# Nanobody variants at the sheet and adjoining loops of ThiS

The nanobody covered a patch of the sulfur carrier protein ThiS from Leptospirillum made up of strands, neighbouring loops and a short helix. This surface combined exposed aliphatic side chains with a histidine and several acidic residues.

Target sequence: MPGLKIFNPEKEGGILVVIVFVNGEKQELPASSTVQSASEYLGISGKHLVAELNLEILPRDIWSEKKLADGDHLEFIGFVGGGRQES

Starting nanobody: EVQVVESGGGLVQPGGSLRLSCAASGFTFTPSSSAVAWYRQAPGNQHERVAIILEDGSTLYPDSVKGRFTISRDNAKNTGYLQMNSLKSEDTAVYYCARIGYNEGLGVDKLYWGQGTQVTVSS

Computed backbone of the complex, before any changes:
Amino acid sequence: MPGLKIFNPEKEGGILVVIVFVNGEKQELPASSTVQSASEYLGISGKHLVAELNLEILPRDIWSEKKLADGDHLEFIGFVGGGRQES
Amino acid sequence: EVQVVESGGGLVQPGGSLRLSCAASGFTFTPSSSAVAWYRQAPGNQHERVAIILEDGSTLYPDSVKGRFTISRDNAKNTGYLQMNSLKSEDTAVYYCARIGYNEGLGVDKLYWGQGTQVTVSS
Repeated sequence: MPGLKIFNPEKEGGILVVIVFVNGEKQELPASSTVQSASEYLGISGKHLVAELNLEILPRDIWSEKKLADGDHLEFIGFVGGGRQES
Repeated sequence: EVQVVESGGGLVQPGGSLRLSCAASGFTFTPSSSAVAWYRQAPGNQHERVAIILEDGSTLYPDSVKGRFTISRDNAKNTGYLQMNSLKSEDTAVYYCARIGYNEGLGVDKLYWGQGTQVTVSS
């Protein structure tokens, strides 16, 4: 009986993640992560923050639609003057 | 149509200087909504960012060019600049300007690339 997969245990219990290098550090993020959600998950913010994905700067308003993939290199570029905000 | 055009490349000897220009036309540019970056790519290599100037005027450089390259911009002319001093043979590459500009028709910022300008540093 080759069809012994009615329970399909390979699909149970796993959480899918993507491995992304953020500012040079390896991060495990949820598989559905975007540039925007990665910034929120990692607590990275700034008034004039710029994102660079795989050596290409990204306009701010596409961050929420830009999905991350395994092996992506993401850099958040901050600046003096605007600084990081802490509440 | 939006255009981004690099100029100022050429052949120089090691230790020499060049100034690259990145002129943009065909879109409304405001200082508060844009960044200007310079990238370079040598044959067989992945491209790298060599300078960026942010909306607030702050600048960042990788260690490979820090102290030798200076990015600036003139918002009234929609033009970015890269001053390259103390050039080395490893600076030989095509240099590309990347700009984020507001597209009023779409209501969003968009990324624009120039076609590149060759810099060759050789004896």

All structures and binding effects described here were computed, and none was measured. Residues were numbered sequentially along each chain, without an antibody numbering scheme. Each variant was built on the running best and compared with it.

## CDR contacts with the sheet and helix

The first variant combined T59Y and L60Y in CDR2 with V108R in CDR3. T59 had no stable contact, L60 lay against target I77, and V108 against target D61. Predicted affinity was higher, and this became the running best. Y59 grazed the target's C-terminal tail, Y60 covered target I77 and G78, and R108 added a salt bridge to target E65. A cation plausibly suited the acidic helix, although no replacement was tested alone.

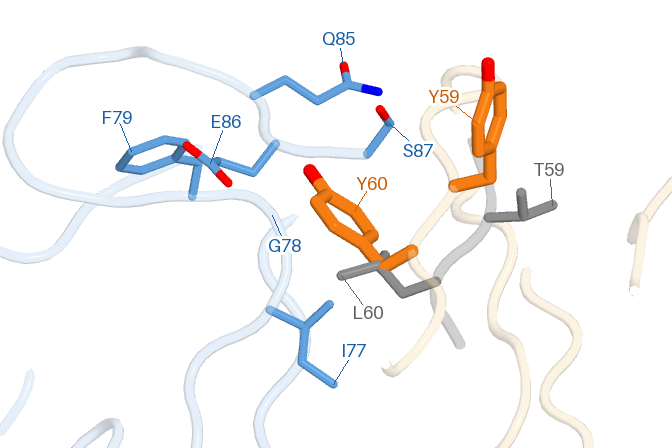
L60Y and T59Y near target I77, G78 and Q85 to S87, with old side chains gray, new ones orange and target residues blue. Here and below, any dashes link polar atoms that lie close in one sampled model; the description keeps to bonds found in a majority of the models.

A37I enlarged a CDR1 alanine that only brushed target I57. The variant was predicted to bind more weakly. The isoleucine made no better contact, and although binder Y60 gained a hydrogen bond to target Q85, binder Y39 and L54 lost packing against target E52 and V50, respectively. The added bulk may have disturbed its neighbours.

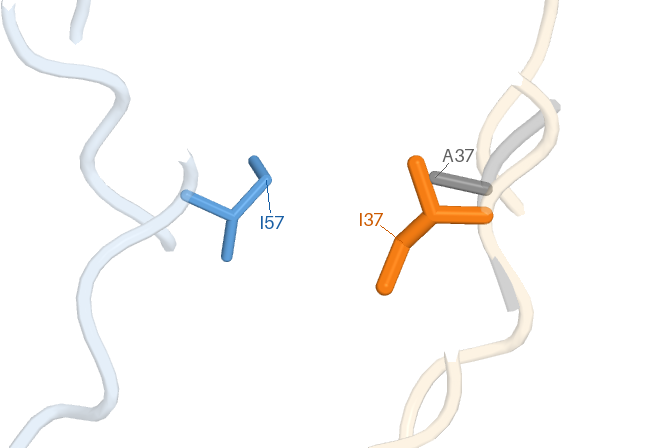
A37I beside target I57.

In CDR3, I100P replaced an isoleucine resting on target I57 and P59. Predicted affinity fell sharply, and the complex could not be modelled reliably. Proline probably removed useful hydrophobic surface while constraining the backbone.

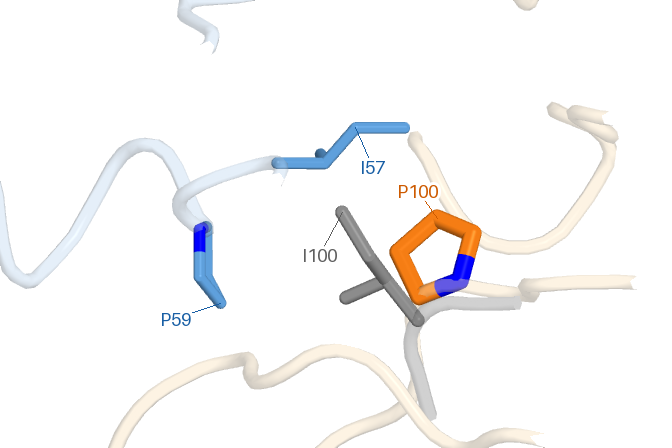
I100P laid onto the earlier pose, with target I57 and P59.

I52M, S58E and L111Y were made together. I52 had contacted target V50 and I77, S58 had hydrogen-bonded to target Q85, and L111 had touched target I57. By the model, this nanobody was much less likely to bind. No dependable arrangement emerged, so altered packing could not be distinguished from the cost of adding a carboxylate near an acidic target.

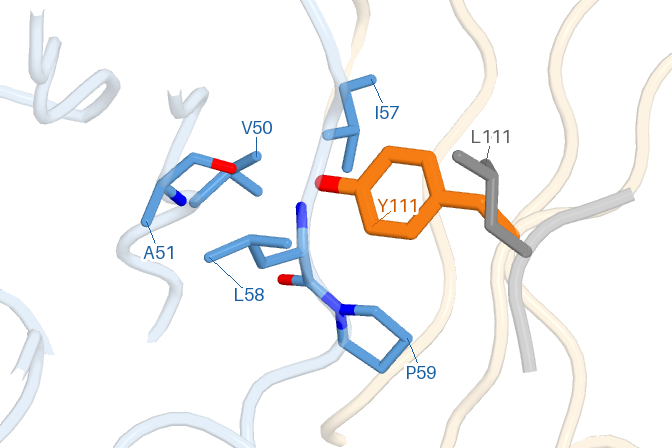
L111Y laid onto the earlier pose, near target V50, I57 and P59.

## CDR2 at the histidine loop and the tail

E55R reversed the charge of a binder glutamate that lay against target H48 and hydrogen-bonded to it. The variant was predicted to bind far more weakly, and its placement was uncertain. Arginine cannot accept a hydrogen bond as a carboxylate does, which may explain the loss.

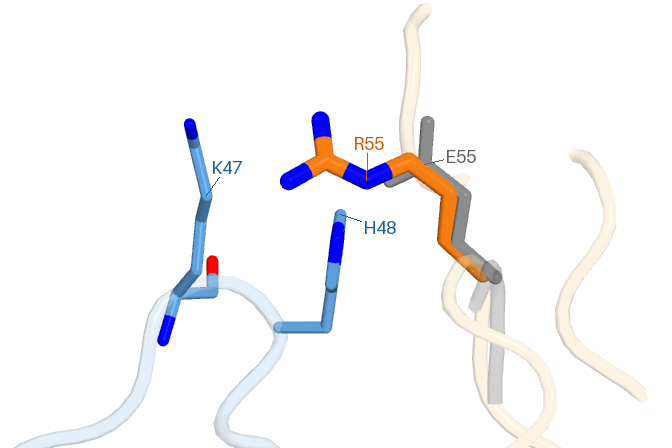
E55R laid onto the earlier pose, beside target K47 and H48.

E55N exchanged the same partner of target H48 for a shorter, neutral amide. Predicted affinity was again much lower, with no well-defined complex. Since asparagine can form hydrogen bonds, the two results suggested that glutamate's reach, its charge or both mattered.

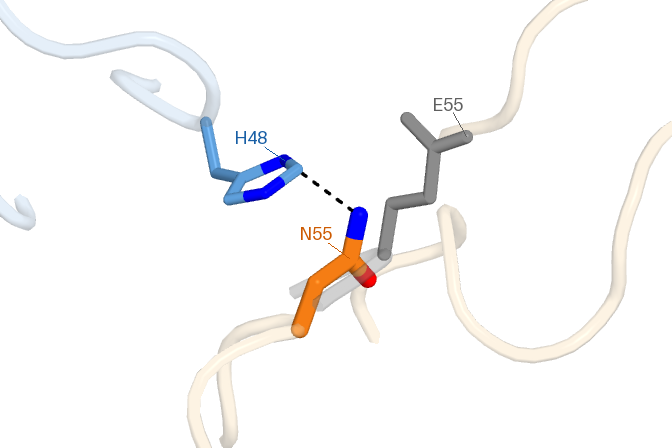
E55N beside target H48.

Y60R replaced the binder tyrosine covering target I77 and G78. This variant was predicted to bind more tightly and was carried forward. R60 only skimmed target I77 and S87, while framework packing shifted: binder Y39 moved from target I57 to L55, and binder R49 from target I77 to E52. These contacts did not clearly explain the gain, though positive charge may have suited the nearby target E86.

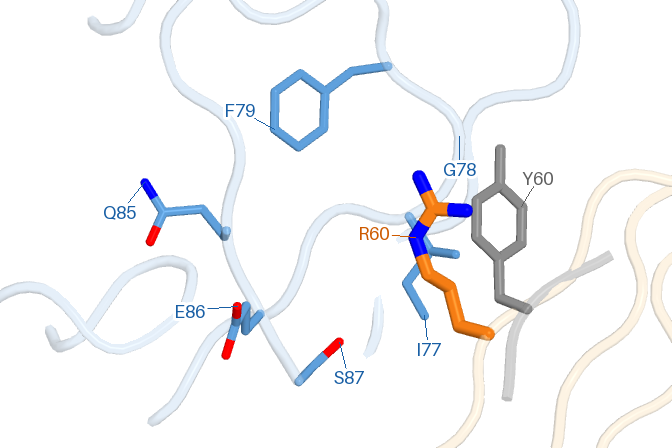
Y60R near target I77, G78, E86 and S87.

## The hydrophobic centre

A35L lengthened a CDR1 residue in marginal contact with target V50, and the accompanying Y59T restored threonine at a position that had no regular partner. Predicted affinity rose, and both replacements entered the running best. L35 now packed against target V50 and T59 remained free, while a few contacts lapsed, including that of binder I100 with target I57. Better coverage of the valine was the likelier cause, but the two replacements were not separated.

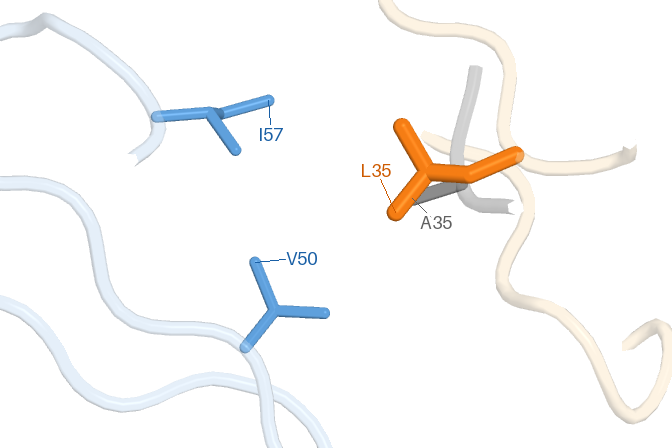
A35L beside target V50 and I57.

The next variant carried I52F, D56N and L111I. I52 had rested on target I77, D56 on target H48, and L111 on target E56 and I57. It was much less likely to bind, by the model. F52 reached target I57 as well as I77, N56 lost the histidine, and I111 traded target E56 for P59. The extra hydrophobic contact apparently did not offset losses at the edges, though any of the three could have been responsible.

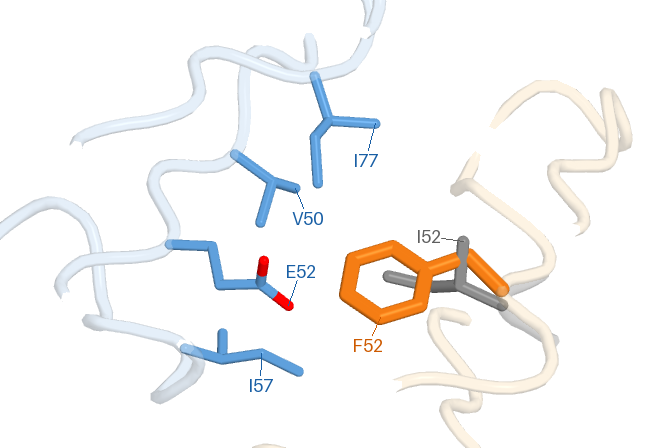
I52F among target V50, E52, I57 and I77.

S32T altered a CDR1 serine with no lasting target contact, and was paired with L111P at the leucine lying on target E56 and I57. Predicted affinity dropped steeply, and no reliable binding geometry was obtained. Distortion of CDR3 by proline was a reasonable but unproven explanation.

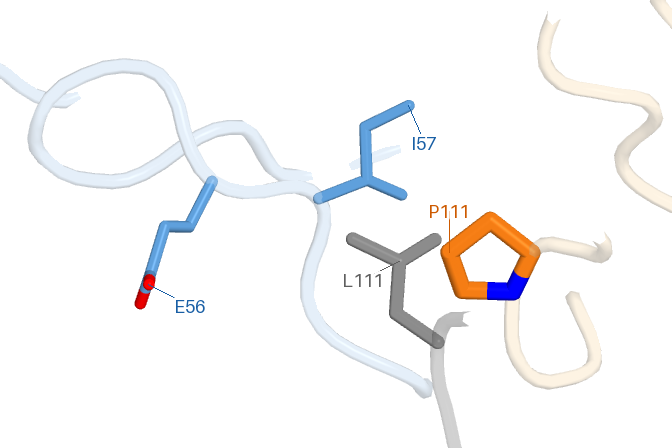
L111P beside target E56 and I57.

L35T put a small polar residue in place of the binder leucine on target V50. The nanobody was predicted to bind far more weakly. T35 scarcely reached the valine, and a salt bridge gained between binder R49 and target E75 did not compensate. This single replacement supported the inference that position 35 benefited from a nonpolar side chain of sufficient length.

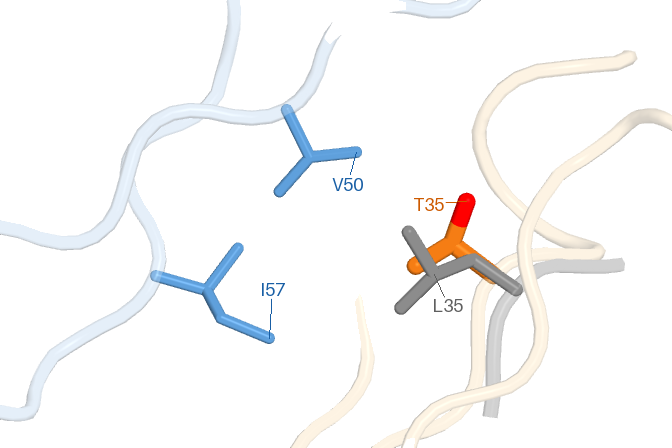
L35T beside target V50 and I57.

## CDR3 at the helix, and the surrounding loops

D109S removed a CDR3 carboxylate. The aspartate had touched target P59 and D61 and made a backbone hydrogen bond with the latter, bringing two negative charges close together. Predicted affinity was higher, and the variant became the running best. S109 retained the backbone bond and the proline contact, and added a hydrogen bond to target D61. Serine probably relieved repulsion while preserving the local fit.

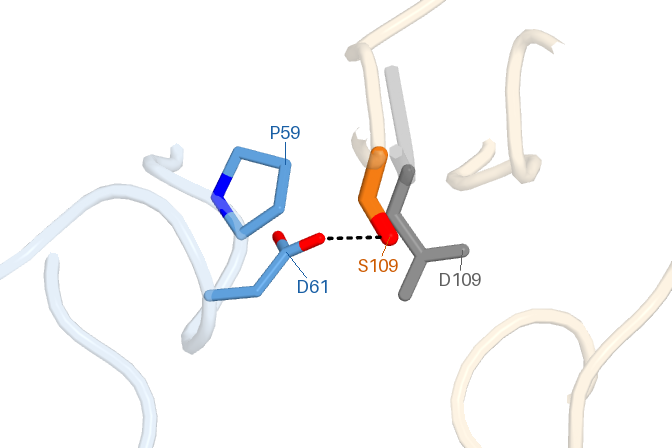
D109S beside target P59 and D61.

L35V, D56H and L111Y changed the binder residues contacting target V50, target H48, and target E56 and I57, respectively. By the model, binding became far less likely. The nanobody could not be placed with confidence, leaving the cause unresolved. Valine may have been too short, as threonine appeared to be, and L111Y had already featured in one unfavourable combination.

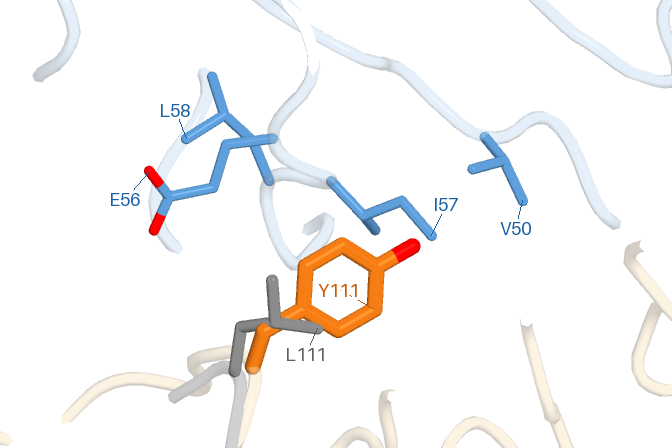
L111Y laid onto the earlier pose, near target V50, E56 and I57.

L35Y was combined with E55N, replacing the leucine on target V50 and the glutamate bonded to target H48. This variant was predicted to bind more weakly. It adopted a different pose, with Y35 on target V50 and I57, while binder N55 touched target I57 and hydrogen-bonded to the backbone of target L55. Losing the histidine contact, accommodating the ring, or both may have moved the nanobody.

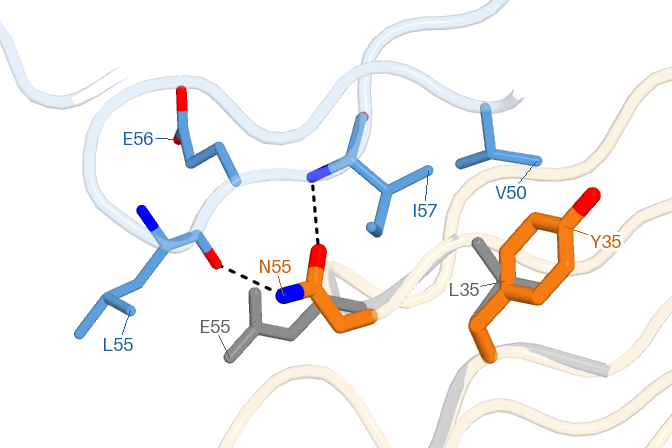
E55N and L35Y near target V50, L55 and I57, with the old binder laid onto the new pose.

Another variant joined L54Y, D56G and S109L. L54 had lain against target I77 and D56 against target H48, while S109 had touched target P59 and bonded to target D61. Predicted affinity was much lower, and there was no trustworthy structure to explain it. Leucine could not have kept serine's side-chain hydrogen bond, and the other replacements may have unsettled CDR2.

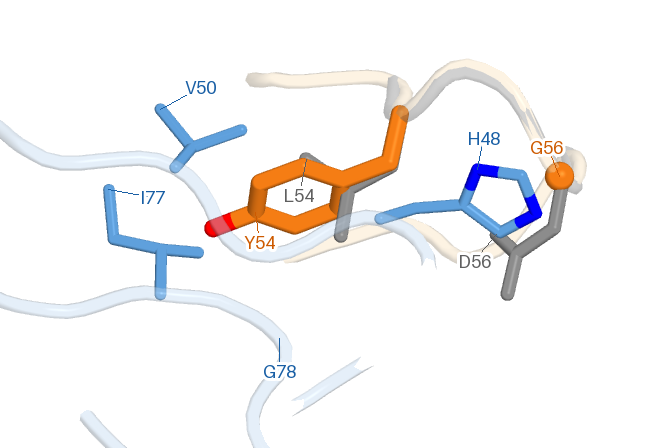
L54Y and D56G laid onto the earlier pose, near target H48, V50 and I77.

D56N, Y102R and S109R replaced the aspartate on target H48, a tyrosine grazing target D61, and the serine bonded to that same residue. The result was predicted to bind far more weakly. In a changed pose, N56 and R102 had no consistent partners, while R109 lay on target I77 and formed salt bridges with target E52 and E75. These ion pairs seemingly did not make up for abandoning the earlier arrangement.

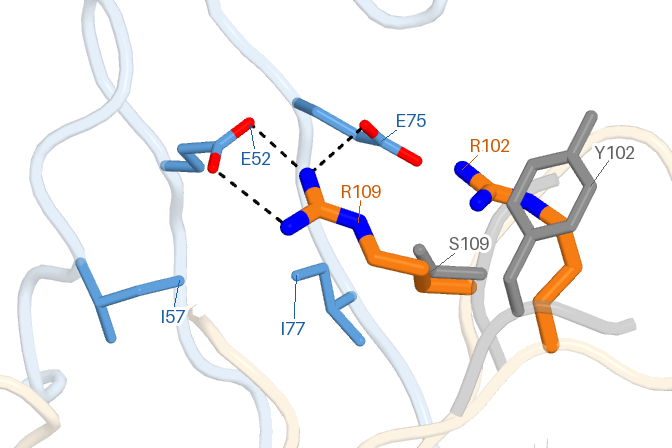
S109R and Y102R with target E52, E75 and I77, the old binder laid onto the new pose.

## The interface as a whole

The best design was the one obtained with D109S. It differed from the start by A35L, L60R, V108R and D109S, and its predicted affinity was far higher. In its confidently modelled interface, binder R60 formed a salt bridge with target E86.

Final nanobody: EVQVVESGGGLVQPGGSLRLSCAASGFTFTPSSSLVAWYRQAPGNQHERVAIILEDGSTRYPDSVKGRFTISRDNAKNTGYLQMNSLKSEDTAVYYCARIGYNEGLGRSKLYWGQGTQVTVSS

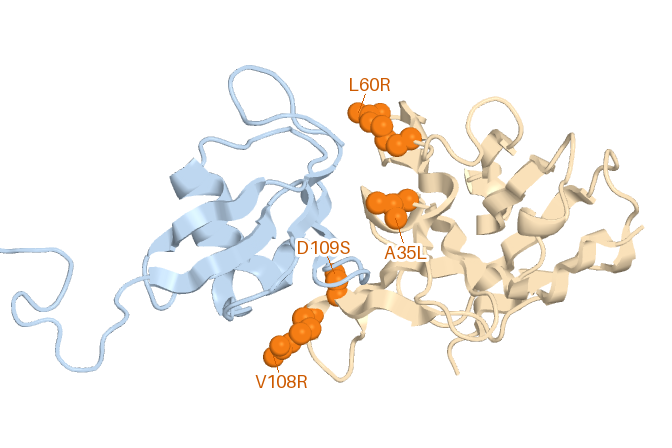
The final complex, with the target pale blue, the binder pale orange and side chains that differ from the start as orange spheres.

The predictions favoured an aliphatic centre: binder L35 on target V50, binder I52 and L54 on target I77, binder I100 on target P59, and binder L111 on target E56 and I57. Of these, only positions 35 and 100 were probed singly. Framework Y39 and R49 engaged target E52, and framework Q46 and H47 engaged target L55, but none of the four was varied.

At the rim, the favoured binder kept E55 and D56 beside target H48, offered R60 and R108 to target E86 and E65, and faced target D61 with a small, neutral hydrogen-bonding residue at 109. The predictions disfavoured replacing binder E55, adding bulk at 37, a short polar residue at 35 and proline at 100, as well as every combination that altered binder D56 or L111. Positive charge appeared useful near the target's acids only where the established pose was preserved.